# Mutating an antibody Fv against a PepSY domain-containing protein

A lysine on one of the target's β-strands stands out at this site, a positive charge among several glutamates and exposed hydrophobic side chains. The target is a PepSY domain-containing protein from Alphaproteobacteria, and the binder is an antibody Fv. Every structure and binding effect here is computed, not measured.

Target: MKKTLLAAIMMLAAVPAFAEPSCNPGAELTPIWQSIKTFEDEGGEVMSFKINGGGCYEIYGKVDGANMEVFFDPNTGEELDRIEA

Starting Fv: VH: QVQLPESGPRLVKPSETLSLTCSVSGESITNRYAYWTWIRQHPGKGLEWIGNILSNGITNYSPSLKTRLTISIDTSKNQFYLRLNSATAADTAVYYCARDGYPDSDSSDIRRALNVWGQGTTVTVSS VL: DIVMTQSPLSLPVTPGEPASISCRSSQSFLGVDVFGDVDWYLQKPGQSPQLLIYLASIRASGVPDRFSGSGSGTYFTLKISRVEAEDVGVYYCMQDLGILRTFGQGTKVEIK

Predicted complex (target, then binder):
Amino acid sequence: MKKTLLAAIMMLAAVPAFAEPSCNPGAELTPIWQSIKTFEDEGGEVMSFKINGGGCYEIYGKVDGANMEVFFDPNTGEELDRIEA
Amino acid sequence: QVQLPESGPRLVKPSETLSLTCSVSGESITNRYAYWTWIRQHPGKGLEWIGNILSNGITNYSPSLKTRLTISIDTSKNQFYLRLNSATAADTAVYYCARDGYPDSDSSDIRRALNVWGQGTTVTVSS
Amino acid sequence: DIVMTQSPLSLPVTPGEPASISCRSSQSFLGVDVFGDVDWYLQKPGQSPQLLIYLASIRASGVPDRFSGSGSGTYFTLKISRVEAEDVGVYYCMQDLGILRTFGQGTKVEIK
Repeated sequence: MKKTLLAAIMMLAAVPAFAEPSCNPGAELTPIWQSIKTFEDEGGEVMSFKINGGGCYEIYGKVDGANMEVFFDPNTGEELDRIEA
Repeated sequence: QVQLPESGPRLVKPSETLSLTCSVSGESITNRYAYWTWIRQHPGKGLEWIGNILSNGITNYSPSLKTRLTISIDTSKNQFYLRLNSATAADTAVYYCARDGYPDSDSSDIRRALNVWGQGTTVTVSS
Repeated sequence: DIVMTQSPLSLPVTPGEPASISCRSSQSFLGVDVFGDVDWYLQKPGQSPQLLIYLASIRASGVPDRFSGSGSGTYFTLKISRVEAEDVGVYYCMQDLGILRTFGQGTKVEIK
């Protein structure tokens, strides 16, 4: 007899790949200049820097004329993701 | 075209919960690039940012309202909600929902701004 | 909380004249004033607010070039090179320096 468990399988397969990274800034944040230097070393021009709504460091800027948002972990200074136009 | 009509009761009794719905059309509420935002305007006064909700469920609240405020999202209905407990006459305002997203859908610009606003709904808190 | 202070709060103008509105934040974010950022909104009579300028100086799509924005850190300016009758309404700056957003009190521009 064939068992119909399609609903549970479909729910597991529906994990979206679209979310902005989530961060949990601690008591001691990495110096913002680490993230800025990383972006500038690749030829980036920083236009703004902030802690965004997800708690991550966010650089908005340009690389080779393309607008870009780059997300860094404020605890480690590592790049987590980027969005290029 | 993204549209954000607000809905909910226009009259709320003091001490009751003010509850509003923003219905999002023309875009999925799960858009990773948008923060779904509530803003209000008291009679004859300026704009007050209330808070937002991100597609992953993270919320950010104005400190002045934080203890009474809940913003939530229902992705299956493409809606987000404002709930403000223990309403007082000071909560009488026009309430807007807004999309904090890219300013031009045809642009390569990926810097967020409050680029789409609902028409606003007036809520009166009165006995 | 970052407080945004606009000046002036009321600005009567004659059409064809320039106008200037300032916006000042109570503090820089993380002590870094070179990366300060505000957006500007216009609320025309009876309408919802609309975006004019973001990232302090970039005009939103469809905004005439008579509008310009400038500033950084804690001090920002919106200028209208020649005011037209359609420019009346209340102008708001909004800080975008951290997780929270904060509007200025608004500047009412009206024809005198």

H: and L: mark the binder's heavy and light chains, and unprefixed residues are the target's. Numbering is sequential along each chain, not by an antibody scheme.

## Variant 1: H:Arg112Asp + L:Leu55Tyr

H:Arg112 in CDR-H3 forms salt bridges with Glu20, Glu58 and Glu69, while L:Leu55 in CDR-L2 rests against Tyr60. The variant is predicted to bind worse than the start and is dropped. No reliable pose emerges, but placing a carboxylate among glutamates is the likely problem.

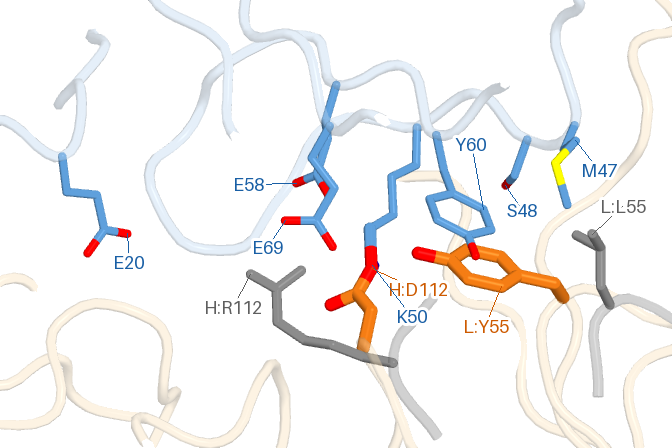
H:Arg112Asp + L:Leu55Tyr near Glu20, Glu58, Tyr60 and Glu69, with old side chains gray, new ones orange and target residues blue. Dashes in these pictures mark polar contacts in a single prediction; the text follows the consensus of the predictions, so the two can differ.

## Variant 2: H:Arg32Tyr + L:Asp96Ala

H:Arg32 in CDR-H1 pairs with Asp81, hydrogen-bonds to the Phe18 backbone and touches Ala19 and Ile83. L:Asp96 in CDR-L3 pairs with Lys50. The calculation disfavors the variant and cannot place it confidently. Each mutation removes a complementary charge, so either could be responsible.

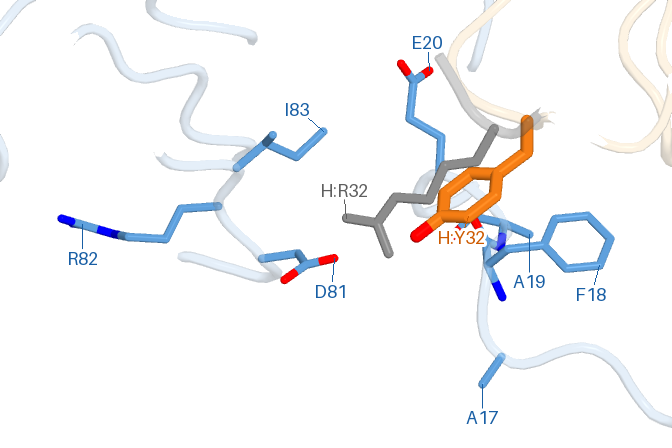
H:Arg32Tyr laid onto the earlier pose, near Phe18, Ala19, Asp81 and Ile83.

## Variant 3: H:Tyr33Leu + L:Leu55Tyr

H:Tyr33 in CDR-H1 leans on Ile83, and L:Leu55 on Tyr60. Predicted binding is about unchanged, so the start remains the best design so far.

H:Leu33 only grazes Phe18 and Ile83, while L:Tyr55 reaches both Met47 and Tyr60. H:Arg111 gains salt bridges to Glu58 and Glu69, but H:Arg32 loses Asp81 and H:Arg112 loses Glu58. The gains and losses may cancel.

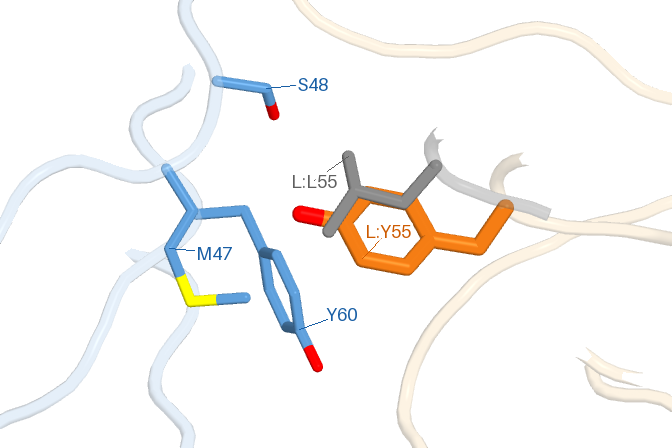
L:Leu55Tyr beside Met47, Ser48 and Tyr60.

## Variant 4: H:Asp109Tyr + H:Arg112Tyr

In CDR-H3, H:Asp109 hydrogen-bonds to Tyr60 and H:Arg112 engages the glutamate cluster. These mutations are expected to hurt, and the pose is uncertain. Like aspartate, tyrosine cannot supply the positive charge of H:Arg112, which plausibly matters, although neither replacement is tested alone.

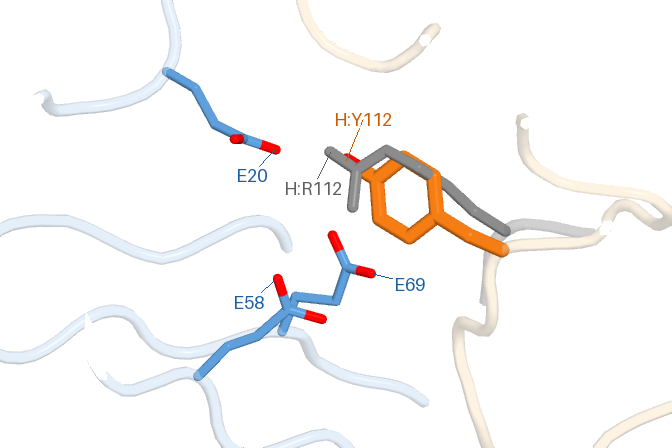
H:Arg112Tyr overlaid on the earlier pose, with Glu20, Glu58 and Glu69.

## Variant 5: H:Leu54Val + L:Leu97Pro

H:Leu54 in CDR-H2 covers Gly53, and L:Leu97 in CDR-L3 just brushes Lys50. The pair is predicted to weaken binding. Without a dependable pose the cause is unclear: valine may be too short, or proline may distort its loop.

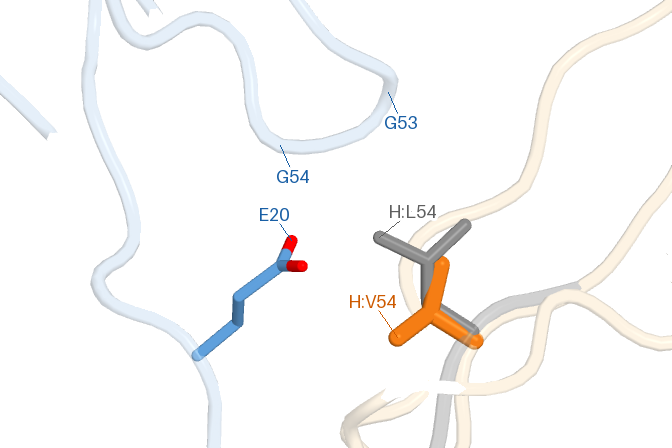
H:Leu54Val on the earlier pose, near Glu20, Gly53 and Gly54.

## Variant 6: H:Arg32Tyr + H:Ile110Leu

H:Arg32 holds Asp81 and the Phe18 backbone. H:Ile110 in CDR-H3 nestles against Asn67, Met68, Glu69 and Ile83 through Ala85. This variant is predicted to bind worse, with no trustworthy pose. Sharing H:Arg32Tyr with variant 2 makes that mutation a suspect, though leucine's different branching could also spoil the fit.

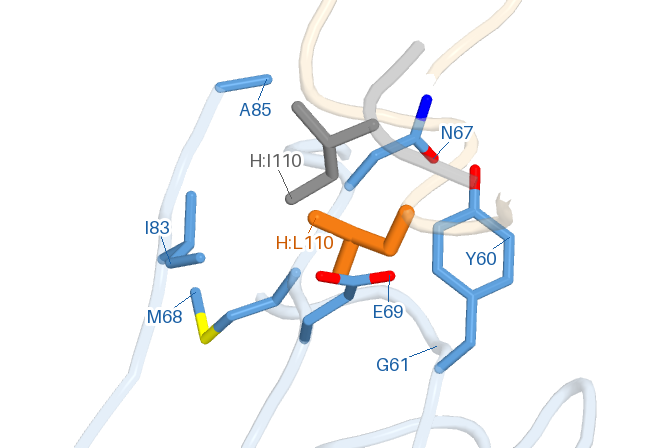
H:Ile110Leu on the earlier pose, among Tyr60, Asn67, Met68, Glu69 and Ile83.

## Variant 7: H:Tyr33Leu + H:Asp109Gly

H:Tyr33 contacts Ile83, and H:Asp109 hydrogen-bonds to Tyr60. The calculation finds little difference, and neither mutation is kept. Both contacts may be dispensable in the starting design, but the pose is too uncertain to confirm that.

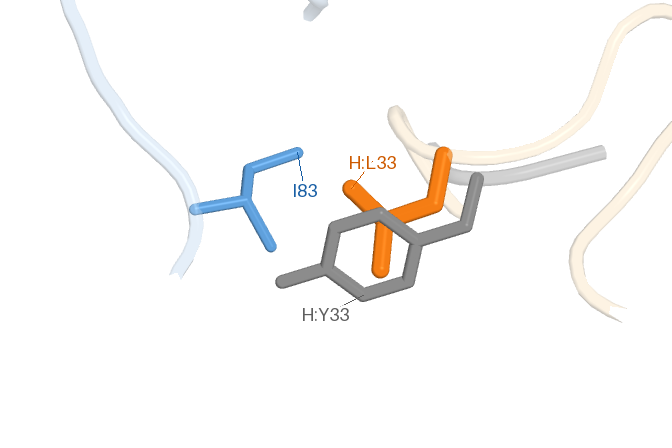
H:Tyr33Leu beside Ile83.

## Variant 8: H:Asn31Ile + H:Tyr35Glu

In CDR-H1, H:Asn31 has no persistent target contact, while H:Tyr35 hydrogen-bonds to Glu20 and touches Gly53. The variant is predicted to bind better and becomes the best design so far.

H:Ile31 also lacks a steady contact. H:Glu35 hydrogen-bonds to the Gly53 backbone, despite sitting near the like charge of Glu20. Meanwhile H:Tyr33 gains packing against Glu20 and Phe71 and a hydrogen bond to Asp81. Better seating of this unmutated tyrosine may outweigh the repulsion, but neither mutation can be credited alone.

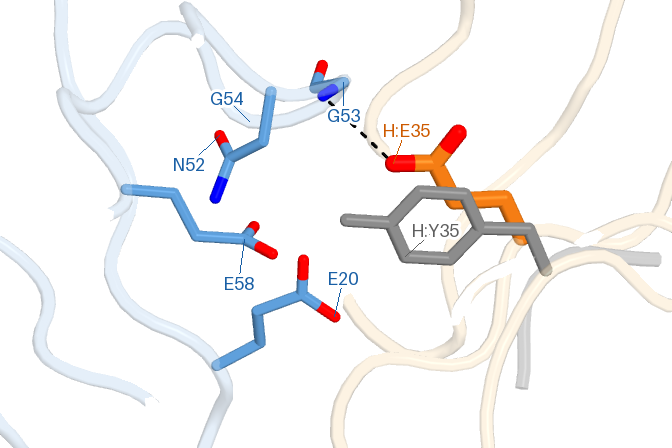
H:Tyr35Glu near Glu20, Asn52, Gly53 and Glu58.

## Variant 9: H:Tyr33Arg + H:Tyr102Lys

H:Tyr33 now lies against Glu20, Pro21, Phe71 and Ile83 and hydrogen-bonds to Asp81. H:Tyr102 in CDR-H3 hydrogen-bonds to Glu69 and touches Ile83. The change is disfavored by the calculation.

H:Arg33 retains only Ile83, and H:Lys102 finds no steady partner. Even near acidic residues, positive charge apparently cannot replace well-fitted rings.

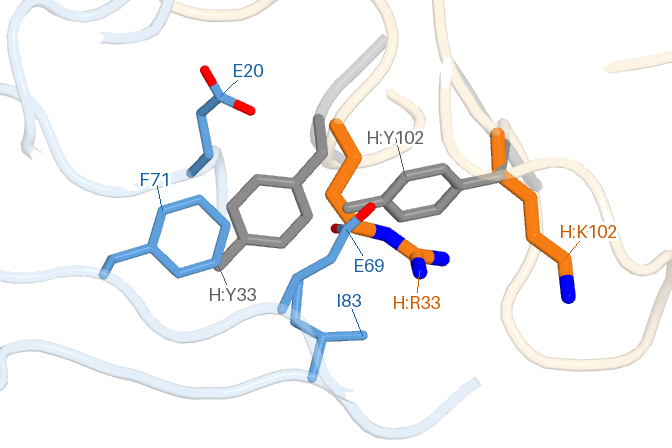
H:Tyr33Arg + H:Tyr102Lys near Glu20, Glu69, Phe71 and Ile83, with the old binder laid onto the new pose.

## Variant 10: H:Asn60His + H:Asp100Tyr

H:Asn60 in CDR-H2 hydrogen-bonds to the Gly53 backbone, and H:Asp100 in CDR-H3 makes no lasting contact. These mutations are predicted to strengthen binding, and both are carried forward.

H:His60 keeps the hydrogen bond and adds packing against Gly53, where the absence of a side chain leaves room for a ring. H:Tyr100 hydrogen-bonds to Lys50. H:Ile110 gains Glu84 and Ala85, and H:Arg111 pairs with Glu58. Together these probably outweigh lost CDR-H2 contacts with Glu20 and Ser22.

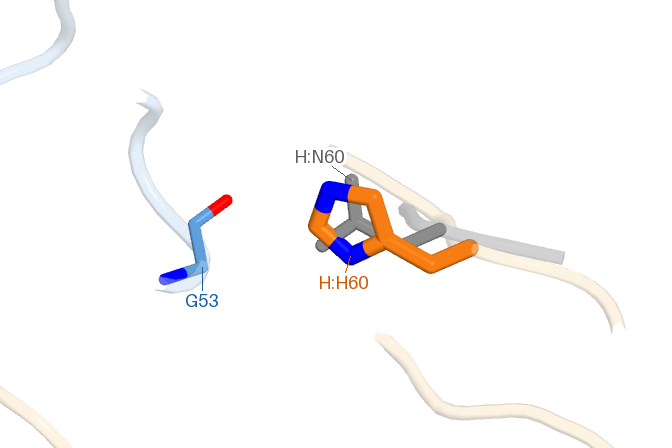
H:Asn60His beside Gly53.

## Variant 11: L:Leu97Ser + L:Ile99Pro

In CDR-L3, L:Leu97 skims Lys50 and L:Ile99 sits against Ile51. The pair is expected to help and joins the best design so far.

L:Ser97 only brushes Lys50 and Ile51, and L:Pro99 lightly meets Ile51 through Gly53. In CDR-L1, L:Leu30 takes over from L:Phe29 against Phe49 and Lys50. These contacts do not explain the gain, although proline might stiffen a useful loop shape.

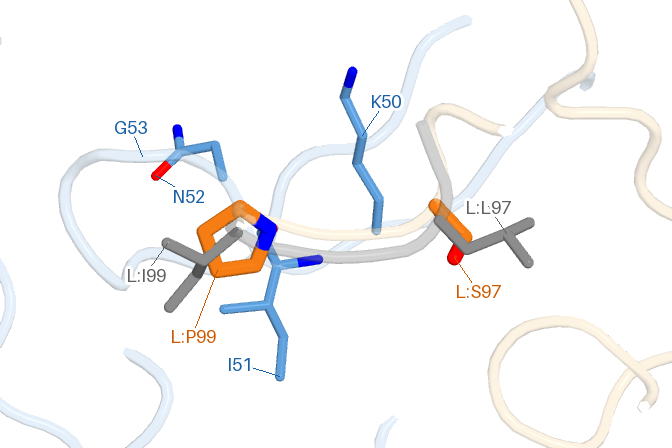
L:Leu97Ser + L:Ile99Pro alongside Lys50, Ile51, Asn52 and Gly53.

## Variant 12: L:Asp96Glu + L:Arg101Trp

L:Asp96 forms a salt bridge with Lys50, while L:Arg101, also in CDR-L3, puts a like charge near it. Predicted binding stays about level, so neither mutation is adopted.

L:Glu96 preserves the bridge and adds a backbone hydrogen bond to Lys50, while L:Trp101 makes no stable contact. Removing the apparent repulsion brings no evident benefit in this combination.

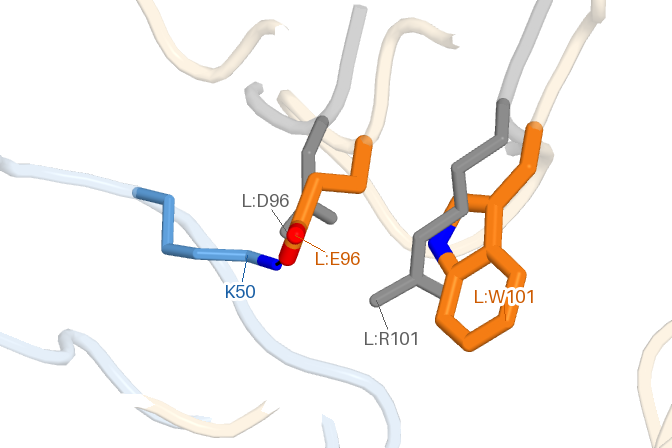
L:Asp96Glu + L:Arg101Trp around Lys50.

## Variant 13: H:Tyr33Ser + L:Pro99Tyr

H:Tyr33 spans Glu20, Pro21, Phe71, Asp81 and Ile83, whereas L:Pro99 hardly meets Ile51 through Gly53. The variant is predicted to bind far worse.

H:Ser33 merely grazes Ile83, and H:Ile110 loses Tyr60, Asn67 and Met68, although L:Tyr99 packs against Ile51. Serine is probably too small to cover the tyrosine's patch, and losing the proline may contribute.

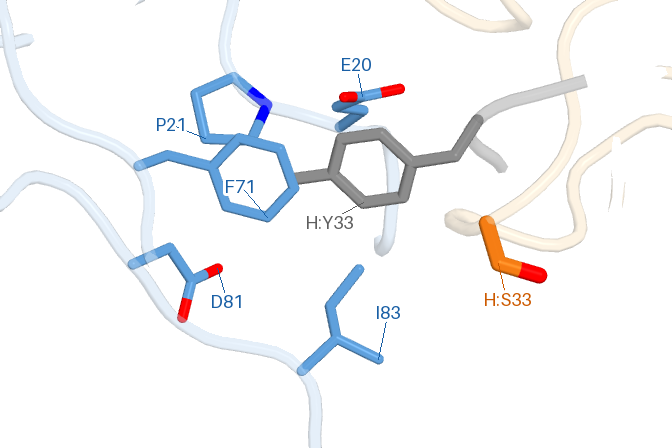
H:Tyr33Ser among Glu20, Pro21, Phe71, Asp81 and Ile83.

## Variant 14: H:Tyr33Val + L:Asp96Glu

H:Tyr33 occupies the same patch, and L:Asp96 pairs with Lys50. The calculation strongly disfavors this variant.

L:Glu96 keeps the salt bridge, but H:Val33 makes only glancing contact with Phe18 and Glu20. H:Glu35 loses its bond to Gly53, H:Ile110 loses Ile83, and H:Arg111 loses Glu69. Because L:Asp96Glu is tolerated in variant 12, valine's lack of a ring and hydroxyl is the likelier cause.

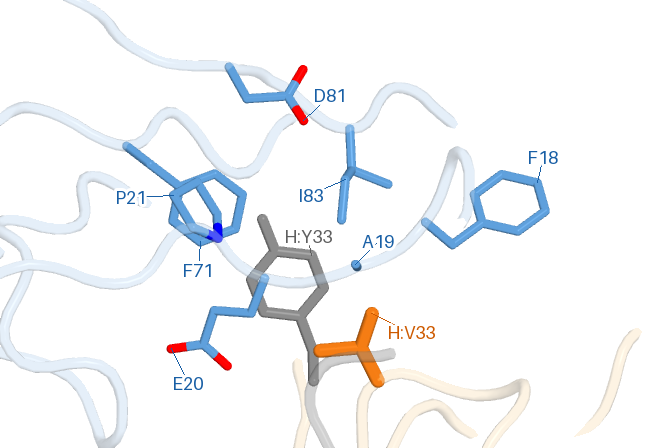
H:Tyr33Val near Phe18, Glu20, Phe71, Asp81 and Ile83.

## Variant 15: H:Arg32Lys + L:Leu55Trp

H:Arg32 pairs with Asp81 and hydrogen-bonds to the Phe18 and Ala19 backbones. L:Leu55 contacts Met47 and Tyr60. The mutations are predicted to weaken binding greatly.

H:Lys32 keeps the salt bridge and touches Ala19 and Glu20, but loses the backbone hydrogen bonds. L:Trp55 retains leucine's partners. This suggests that arginine's branched set of hydrogen-bond donors matters beyond its charge, though tryptophan's bulk could also hurt.

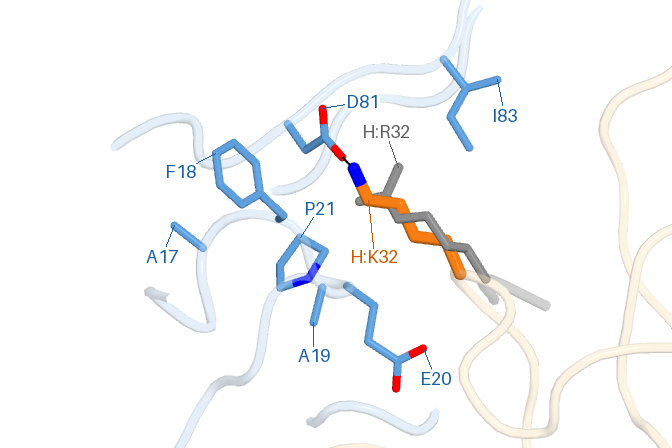
H:Arg32Lys near Phe18, Ala19, Glu20 and Asp81.

## The resulting design

The overall best is variant 11, carrying H:Asn31Ile + H:Tyr35Glu + H:Asn60His + H:Asp100Tyr + L:Leu97Ser + L:Ile99Pro. It is predicted to bind far better than the start, with moderate confidence in the modelled interface.

Final Fv: VH: QVQLPESGPRLVKPSETLSLTCSVSGESITIRYAEWTWIRQHPGKGLEWIGNILSNGITHYSPSLKTRLTISIDTSKNQFYLRLNSATAADTAVYYCARYGYPDSDSSDIRRALNVWGQGTTVTVSS VL: DIVMTQSPLSLPVTPGEPASISCRSSQSFLGVDVFGDVDWYLQKPGQSPQLLIYLASIRASGVPDRFSGSGSGTYFTLKISRVEAEDVGVYYCMQDSGPLRTFGQGTKVEIK

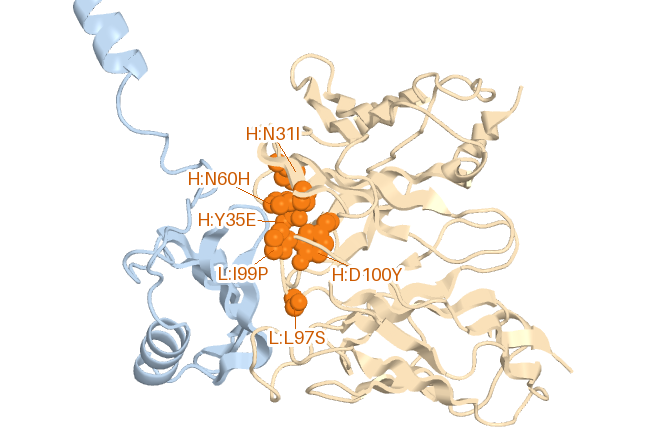
The whole final complex, with the target pale blue, the binder pale orange and mutated side chains as orange spheres.

## What this target wants from a binder

The predictions favor H:Arg32 for Asp81 and the Phe18 and Ala19 backbones, and H:Tyr33 for Asp81 and the patch around Phe71. In CDR-H3, they favor hydrophobic H:Ile110 against Met68 and Ile83, positive H:Arg111 and H:Arg112 toward the Glu58 and Glu69 pair, and hydrogen-bonding H:Tyr100 and H:Tyr102 at Lys50 and Glu69, respectively. Gly53 suits backbone partners such as H:Glu35 and H:His60.

On the light chain, the favored design offers Lys50 an acid, L:Asp96, where glutamate also appears acceptable. Hydrophobic L:Leu30, L:Phe35 and L:Leu55 cover the surface around Met47, Phe49 and Tyr60.

The calculations argue against replacing H:Arg32 or H:Arg112, shrinking H:Tyr33 once it is well seated, or trading fitted rings for positive charges just because the target is acidic. Since every mutation comes paired with another, each single-position preference remains an inference.